Side-chain replacements in a minibinder against a Rhizobiaceae LPS-assembly lipoprotein

An arginine flanked by nonpolar side chains marked the binding site on the target, an LPS-assembly lipoprotein from Rhizobiaceae. A 76-residue minibinder laid two helices across the strands around it and over a neighboring loop.

Target sequence: MSLFDNTTIFRRQFFAAGGLCLLLLSGGCQVKPLYATDSQTDAALKSIEFSEATTRIELEVRNQLIFLTSGGAGEPANPEYDVELTIATRNIGVLLETSTDTPRAGRMVLKADFTLKKRSTGEVLKTGRRSSVALVDFSEQEFAKIRATRDAENRAARELAELIRADLASWLGR

Starting binder sequence: SIERIIRLTIRYLQLMAAIERERREEREEHRQRRQQGLVNEGEEADFQRIMRSLEEQRRVYRQRFLENLREYLAAQ

Backbone model:
């Protein structure tokens, strides 16, 4: 009777309990009955083609939207819907700051105008506008400023894509 | 130096004026869209989030200015 025997028995029980917990968590985490869209709505979302991006920020939002609507499968081959997307950007404080005498903070605001159309008819089904905001906090160094600005753009774009996806899901789920 | 604190004060006032201008522009745009019946719950929530963000930005700038003022006064 040694400490290693107790440790071995405890480790086997721990692994077995851990394995069971992982299975339960996996199964439970896949259930989305109350807050998820239904299968018809999911299929409609996967059938959306987004307009071509004209800016880096539009591209980031578009790519995030494709991911969010397709579940990672990419763009549809035969879309039923078109979404036209336009993004405007506002930067307050980031453009007004110099690097030498004060700590800098800024604000990044993205505004999206989007239009859902039925591809077969060209009919406009819905239009909407969503906005996202991220605060920028960066050091006086120019490289850190560029990186902090890019990070804020990415955070705002991801949030904006989530908001747009939510509206699209609501419109297509009736 | 007093020249530095004067420069910081002017910059602070400029930033506060820029924030106030942005608040006014956002409020006016939102009011116009609301009058046109274009604002739903999601867009209203977005507007309120932007307004809270502008207030947070104002608070951050004020705090930084007060820290600079305290540093200047401590150096006297």
């Amino acid at each position: 009777m040694s400490l290693f025997d107790n440790t071995t028995i405890f480790r086997r029980q721990f692994f077995a309990a851990g394995g069971l917990c992982l299975l339960l968590l996996s199964g439970g985490c896949q259930v989305k009955p109350l807050y998820a869209t239904d299968s018809q709505t999911d299929a409609a979302l996967k059938s959306i083609e987004f307009s071509e991006a004209t800016t880096r920020i539009e591209l980031e939002v578009r790519n995030q939207l494709i991911f969010l609507t397709s579940g990672g499968a990419g763009e549809p081959a035969n879309p039923e819907y078109d979404v036209e997307l336009t993004i405007a950007t506002r930067n307050i404080g980031v453009l007004l700051e110099t690097s030498t005498d004060t700590p800098r903070a800024g604000r990044m605001v993205l505004k999206a105008d989007f239009t859902l159309k039925k591809r077969s008819t060209g009919e406009v089904l819905k239009t909407g506008r969503r906005s996202s905001v991220a605060l920028v906090d960066f050091s006086e160094q120019e490289f850190a400023k560029i990186r902090a600005t890019r990070d804020a753009e990415n955070r705002a774009a991801r949030e904006l894509a989530e908001l747009i996806r939510a509206d699209l899901a609501s419109w297509l789920g009736r | 130096s007093i020249e530095r604190i004067i420069r910081l004060t002017i910059r602070y006032l400029q930033l506060m004026a820029a924030i106030e201008r942005e608040r006014r522009e956002e409020r006016e745009e939102h009011r116009q869209r609301r009058q046109q019946g274009l604002v739903n719950e999601g867009e209203e929530a977005d507007f309120q989030r932007i307004m809270r963000s502008l207030e947070e930005q104002r608070r951050v700038y004020r705090q930084r200015f007060l820290e600079n003022l305290r540093e200047y006064l401590a150096a006297q």

All structures and outcomes described here were computed, not measured. The arginine, target Arg107, lay between a basic patch (Arg90, Lys111, Arg129) and a nonpolar one (Ile92, Ala105, Leu135). Each variant was made from and compared with the best design at that point, called the parent sequence.

D46Y+S53W changed the binder's second helix. Asp46 had formed a salt bridge with target Arg130 and a hydrogen bond to the Ser131 backbone, while Ser53 rested against target Val133. Introduced into the parent sequence, the pair produced a large loss in predicted binding and was dropped. The variant could not be placed reliably on the target. Losing the aspartate's polar bonds or crowding the interface with bulky rings could each have been responsible.

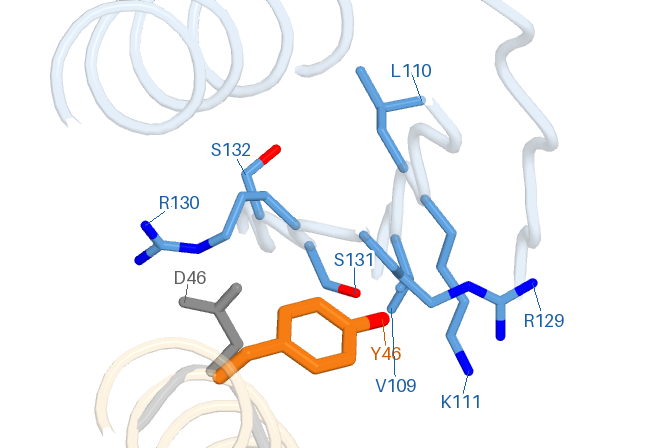
D46Y, laid onto the parent's pose near target Arg129, Arg130 and Ser131, with the old side chain gray, the new one orange and target residues blue. Each close-up shows one of several predicted models, with close polar atoms joined by dashes; only those that persist from model to model count as bonds in the text.

E22Q+E56S removed an acid from each helix. Glu22 had paired with target Arg90 and Arg107 and touched Ile92, whereas Glu56 had no steady partner. As modelled, the change was a non-event for binding and was not kept. Gln22 lost the salt bridges but still lay against target Arg90 and Ile92, and Ser56 grazed Arg107. Nearby binder glutamates may have supplied enough negative charge.

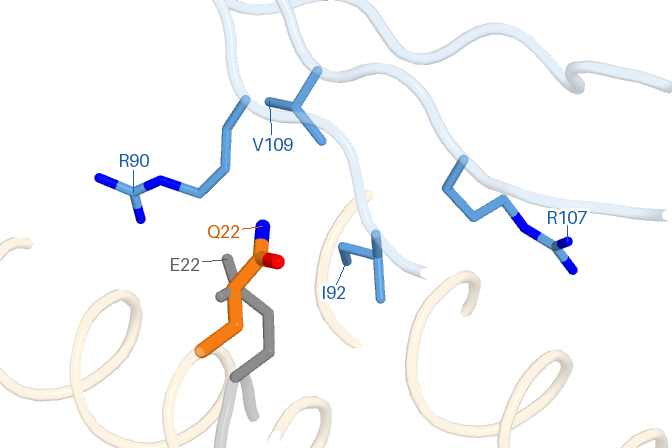
E22Q with target Arg90, Ile92 and Arg107.

R64I replaced a second-helix arginine that touched target Pro103 and hydrogen-bonded to its backbone. The predicted call was no real change in binding, so the parent sequence stayed. Ile64 only brushed target Thr102 and Pro103, suggesting that the hydrogen bond had contributed little.

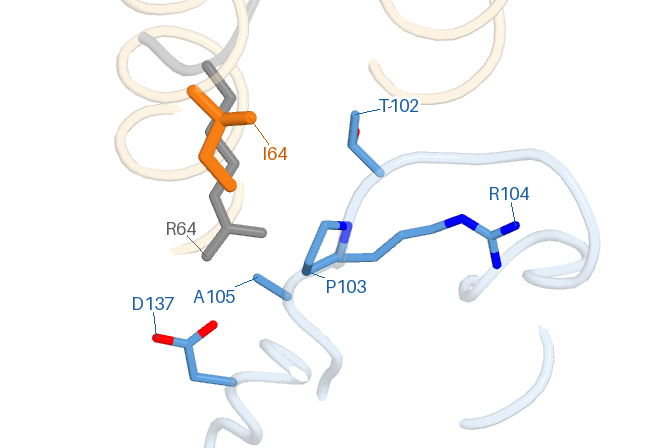
R64I with target Thr102, Pro103 and Arg104.

Y61F removed the hydroxyl from a second-helix tyrosine that lay against target Ala105 and hydrogen-bonded to its backbone. Judged against the parent sequence, it conferred no change in computed binding and was set aside. Phe61 contacted target Pro103 and Ala105, so the ring alone seemed sufficient.

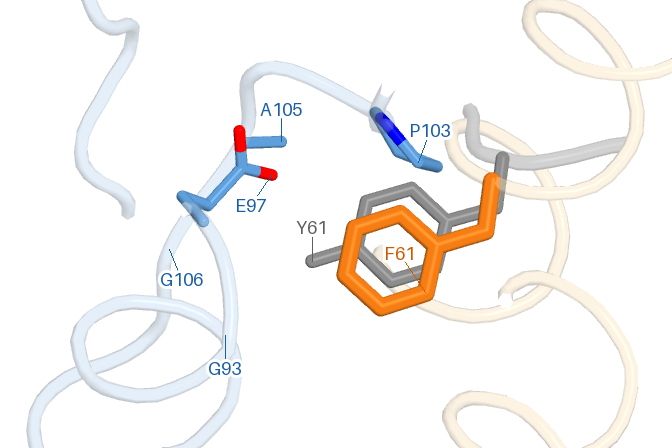
Y61F with target Pro103, Ala105 and Gly106.

I50R+R64H altered second-helix Ile50, which touched target Val109, along with Arg64, the partner of target Pro103. The pair rendered the binder neither stronger nor weaker in predicted binding and was not retained. His64 stayed against Pro103. Arg50 reached target Val109, Lys111 and Val133 and made hydrogen bonds with Arg107 and Ser131, but repulsion from Lys111 may have offset those additions.

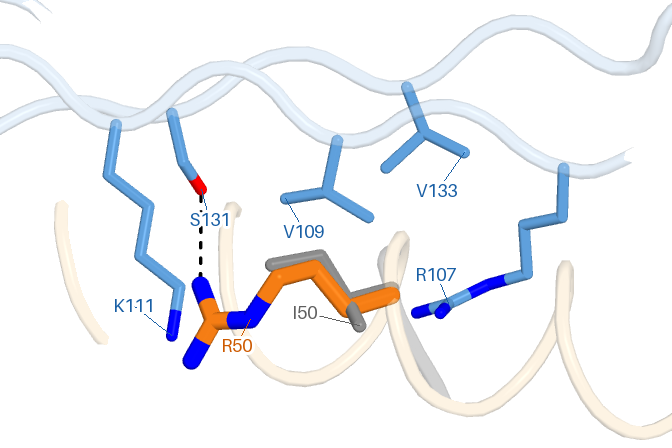
I50R with target Val109, Lys111, Ser131 and Val133.

R64K put a different basic residue in place of the arginine bonded to target Pro103. Against the parent sequence, modelled binding was a tie, and arginine stayed. Lys64 touched target Pro103 and Arg104 without the backbone hydrogen bond, again implying a permissive position.

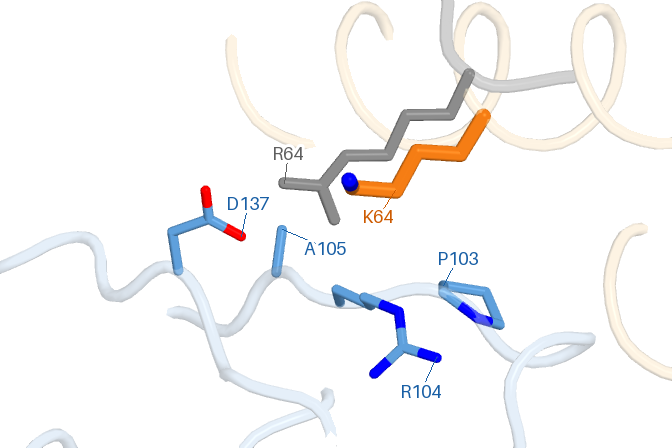
R64K with target Pro103, Arg104 and Asp137.

V60R lengthened a second-helix residue that had only just reached target Ala105. Placed in the parent sequence, it produced a gain in predicted binding and was carried forward. Arg60 lay along Ala105 and formed a salt bridge with target Asp137, while binder Glu56 gained contact with target Leu135. The long, positive side chain probably helped by reaching an acid that valine could not engage.

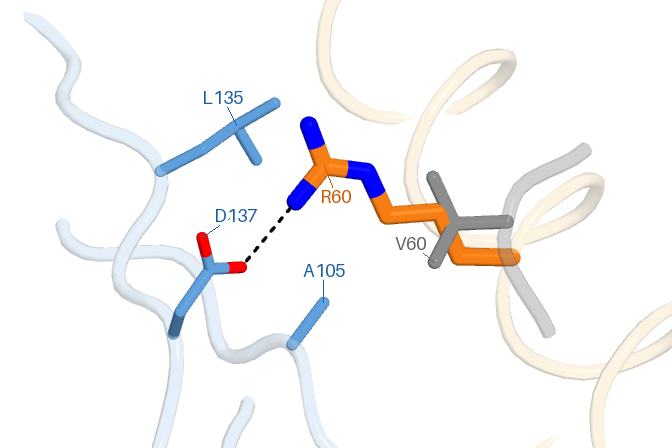
V60R with target Ala105, Leu135 and Asp137.

E26D shortened a first-helix acid that bridged target Arg90 and Lys111. By the prediction, this made little difference to binding, and glutamate remained. Asp26 kept the same salt bridges, perhaps because its flexible partners could accommodate either length.

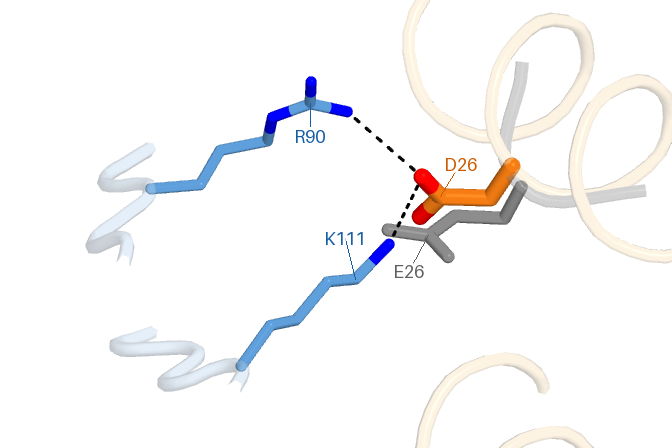
E26D with target Arg90 and Lys111.

Q57L replaced a second-helix glutamine that touched target Ile92 and Arg107, hydrogen-bonding to the isoleucine's backbone and to the arginine. The predicted call was enhanced binding, and Leu57 joined Arg60 in the parent sequence. The leucine nestled among target Ile92, Ala105, Gly106, Arg107 and Leu135. Covering this largely nonpolar surface was apparently worth more than the glutamine's hydrogen bonds, which come at the cost of shedding water.

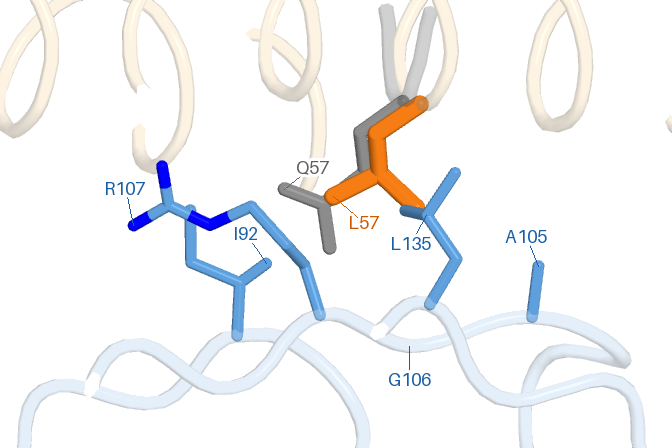
Q57L with target Ile92, Ala105, Arg107 and Leu135.

E26L+E56D changed Glu26, the salt-bridge partner of target Arg90 and Lys111, and Glu56, which leaned on target Leu135. Compared with the parent sequence, the pair conferred about the same computed binding and was not adopted. Leu26 touched Arg90 but gave up the salt bridges, while Asp56 took over the pairing with target Arg107 from binder Glu22. The effects may have cancelled, or both may have been small.

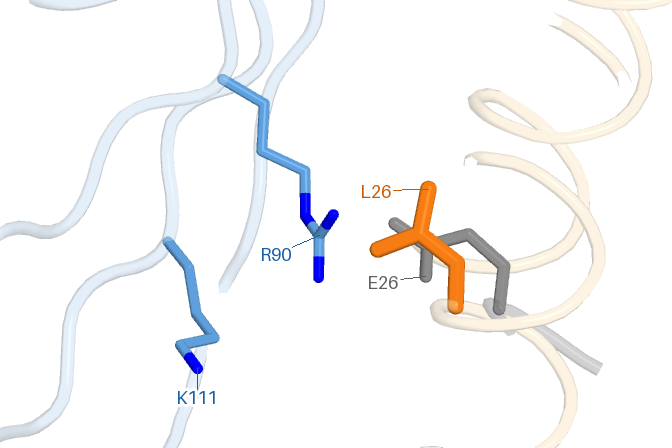
E26L with target Arg90 and Lys111.

L54F enlarged a second-helix leucine that rested on target Arg107. It rendered the binder weaker in predicted binding, so leucine stayed. Phe54 touched target Ile92 as well as Arg107, but the salt bridges from binder Glu22 to Arg107 and from binder Glu26 to target Arg90 disappeared. The ring may have pushed these neighboring charged groups out of position.

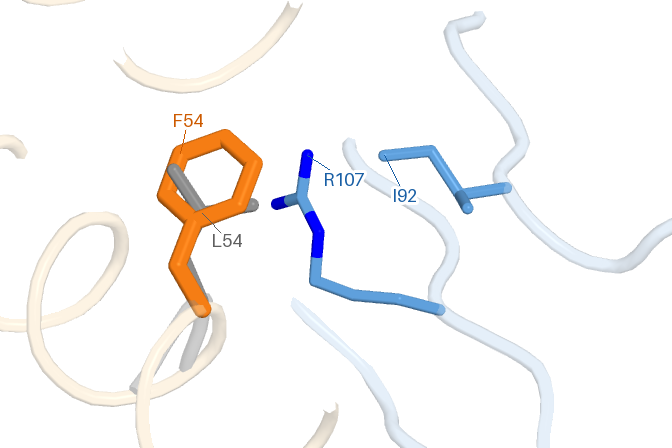
L54F with target Ile92 and Arg107.

N40D+N68K replaced two binder asparagines, one in the connecting loop and one late in the second helix, neither in steady contact with the target. In modelled binding, the advantage went to the variant, which became the parent sequence. Lys68 formed a salt bridge with target Glu140, hydrogen-bonded to the Thr100 backbone and touched Thr102. Binder Arg4 and Arg7 also gained contacts with the target loop around Asp101. Asp40 sat near the like-charged target Asp167, making the lysine the more plausible contributor, although neither replacement was tried alone.

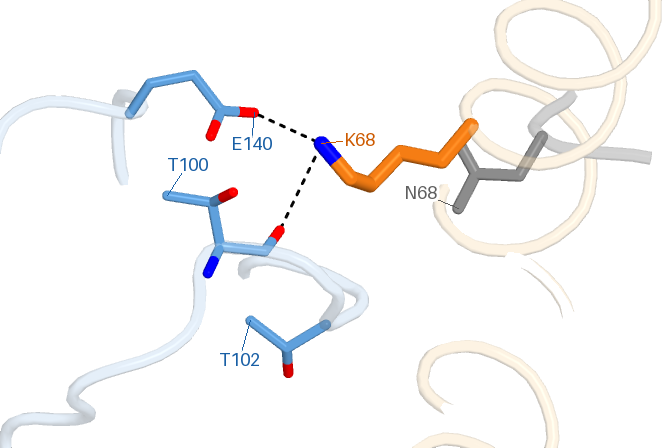
N68K with target Thr100, Thr102 and Glu140.

L15I+E43D changed first-helix Leu15, by then resting on target Pro103, and second-helix Glu43, which lay against target Arg129. Introduced together, they produced a loss in predicted binding and were dropped. Ile15 contacted target Leu96 instead, Asp43 scarcely reached Arg129 and Arg130, and binder Arg4 lost its hold on target Thr100 and Asp101. Either a shifted fit at that loop or the shorter acid could have accounted for the result.

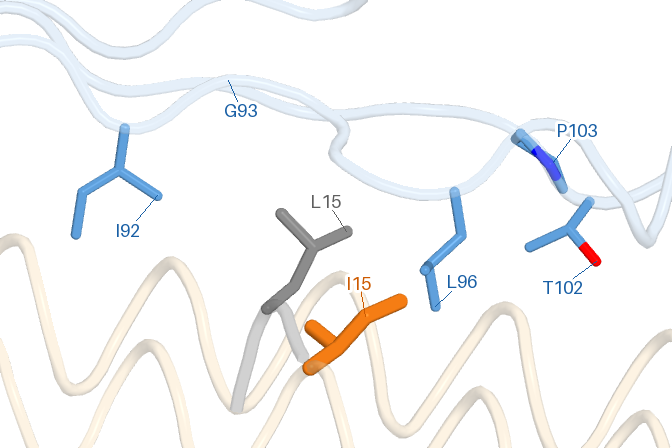
L15I with target Leu96, Thr102 and Pro103.

Y61M exchanged the tyrosine for a flexible side chain. In this parent sequence, Tyr61 touched target Ile92, Pro103 and Ala105 and retained its backbone hydrogen bond. As computed, the replacement was a loss for binding and was not kept. Met61 still met Pro103 and Ala105 but lost Ile92 and the hydrogen bond, and binder Arg4 and Arg7 lost loop contacts. Since phenylalanine had been tolerated in an earlier parent, the missing ring was a likelier cause than the missing hydroxyl.

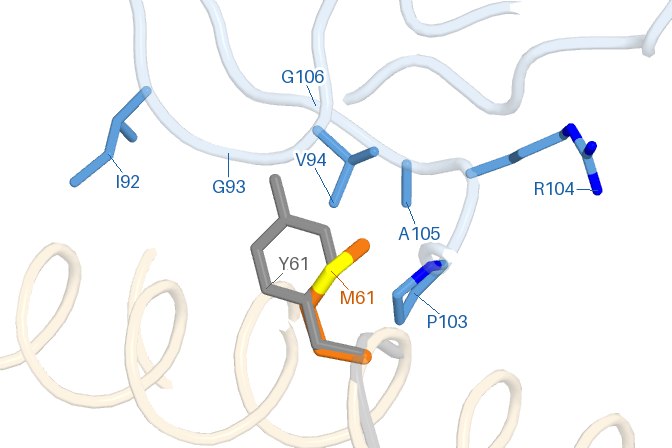
Y61M with target Ile92, Pro103 and Ala105.

Y12V shrank a first-helix tyrosine that touched target Pro103. The predicted call was essentially unchanged binding, and tyrosine remained. Val12 still reached Pro103, while binder Arg64 gained hydrogen bonds to the target backbone at Pro103 and Arg104. A small nonpolar side chain appeared adequate here.

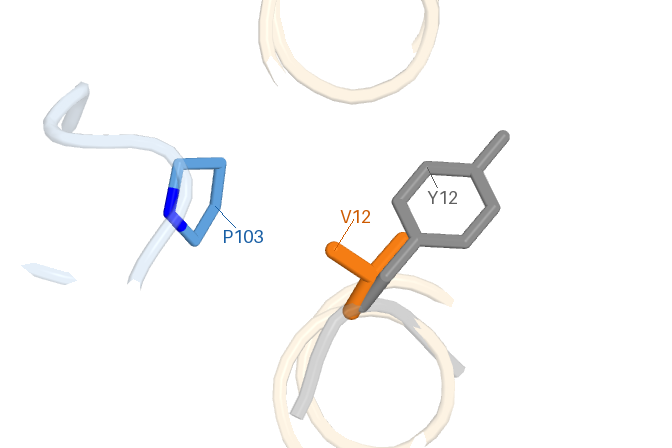
Y12V with target Pro103.

The best design overall carried N40D+Q57L+V60R+N68K. Its predicted binding was far better than that of the starting sequence, and its interface was modelled with confidence.

Final binder sequence: SIERIIRLTIRYLQLMAAIERERREEREEHRQRRQQGLVDEGEEADFQRIMRSLEELRRRYRQRFLEKLREYLAAQ

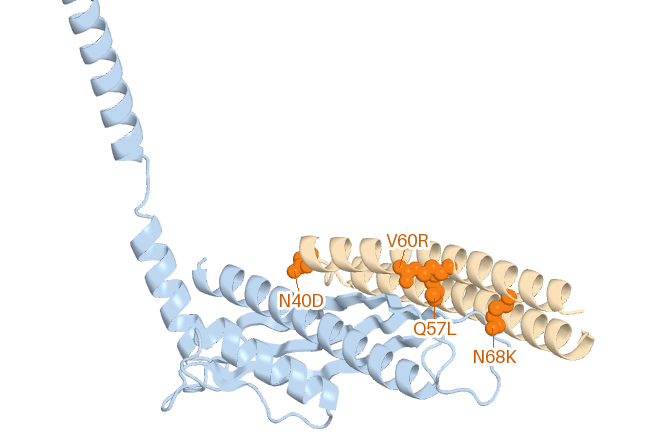
The whole final complex, with the target pale blue, the binder pale orange and side chains that differ from the start as orange spheres.

Taken together, the predictions favored a nonpolar center on the binder's second helix: leucine at 57 among target Ile92, Ala105 and Leu135, an aromatic ring at 61, and leucine over phenylalanine at 54. Around it they favored complementary charges, with arginine at 60 reaching target Asp137 and lysine at 68, tried only alongside Asp40, reaching target Glu140. First-helix acids faced the target's basic patch, although variants lacking the charge at 22 or 26 held their ground. Binder positions 12, 50, 56 and 64 also accepted the replacements tried. The predictions argued against methionine at 61, the L15I+E43D pair and, most strongly, putting large aromatic residues in place of Asp46 and Ser53 together.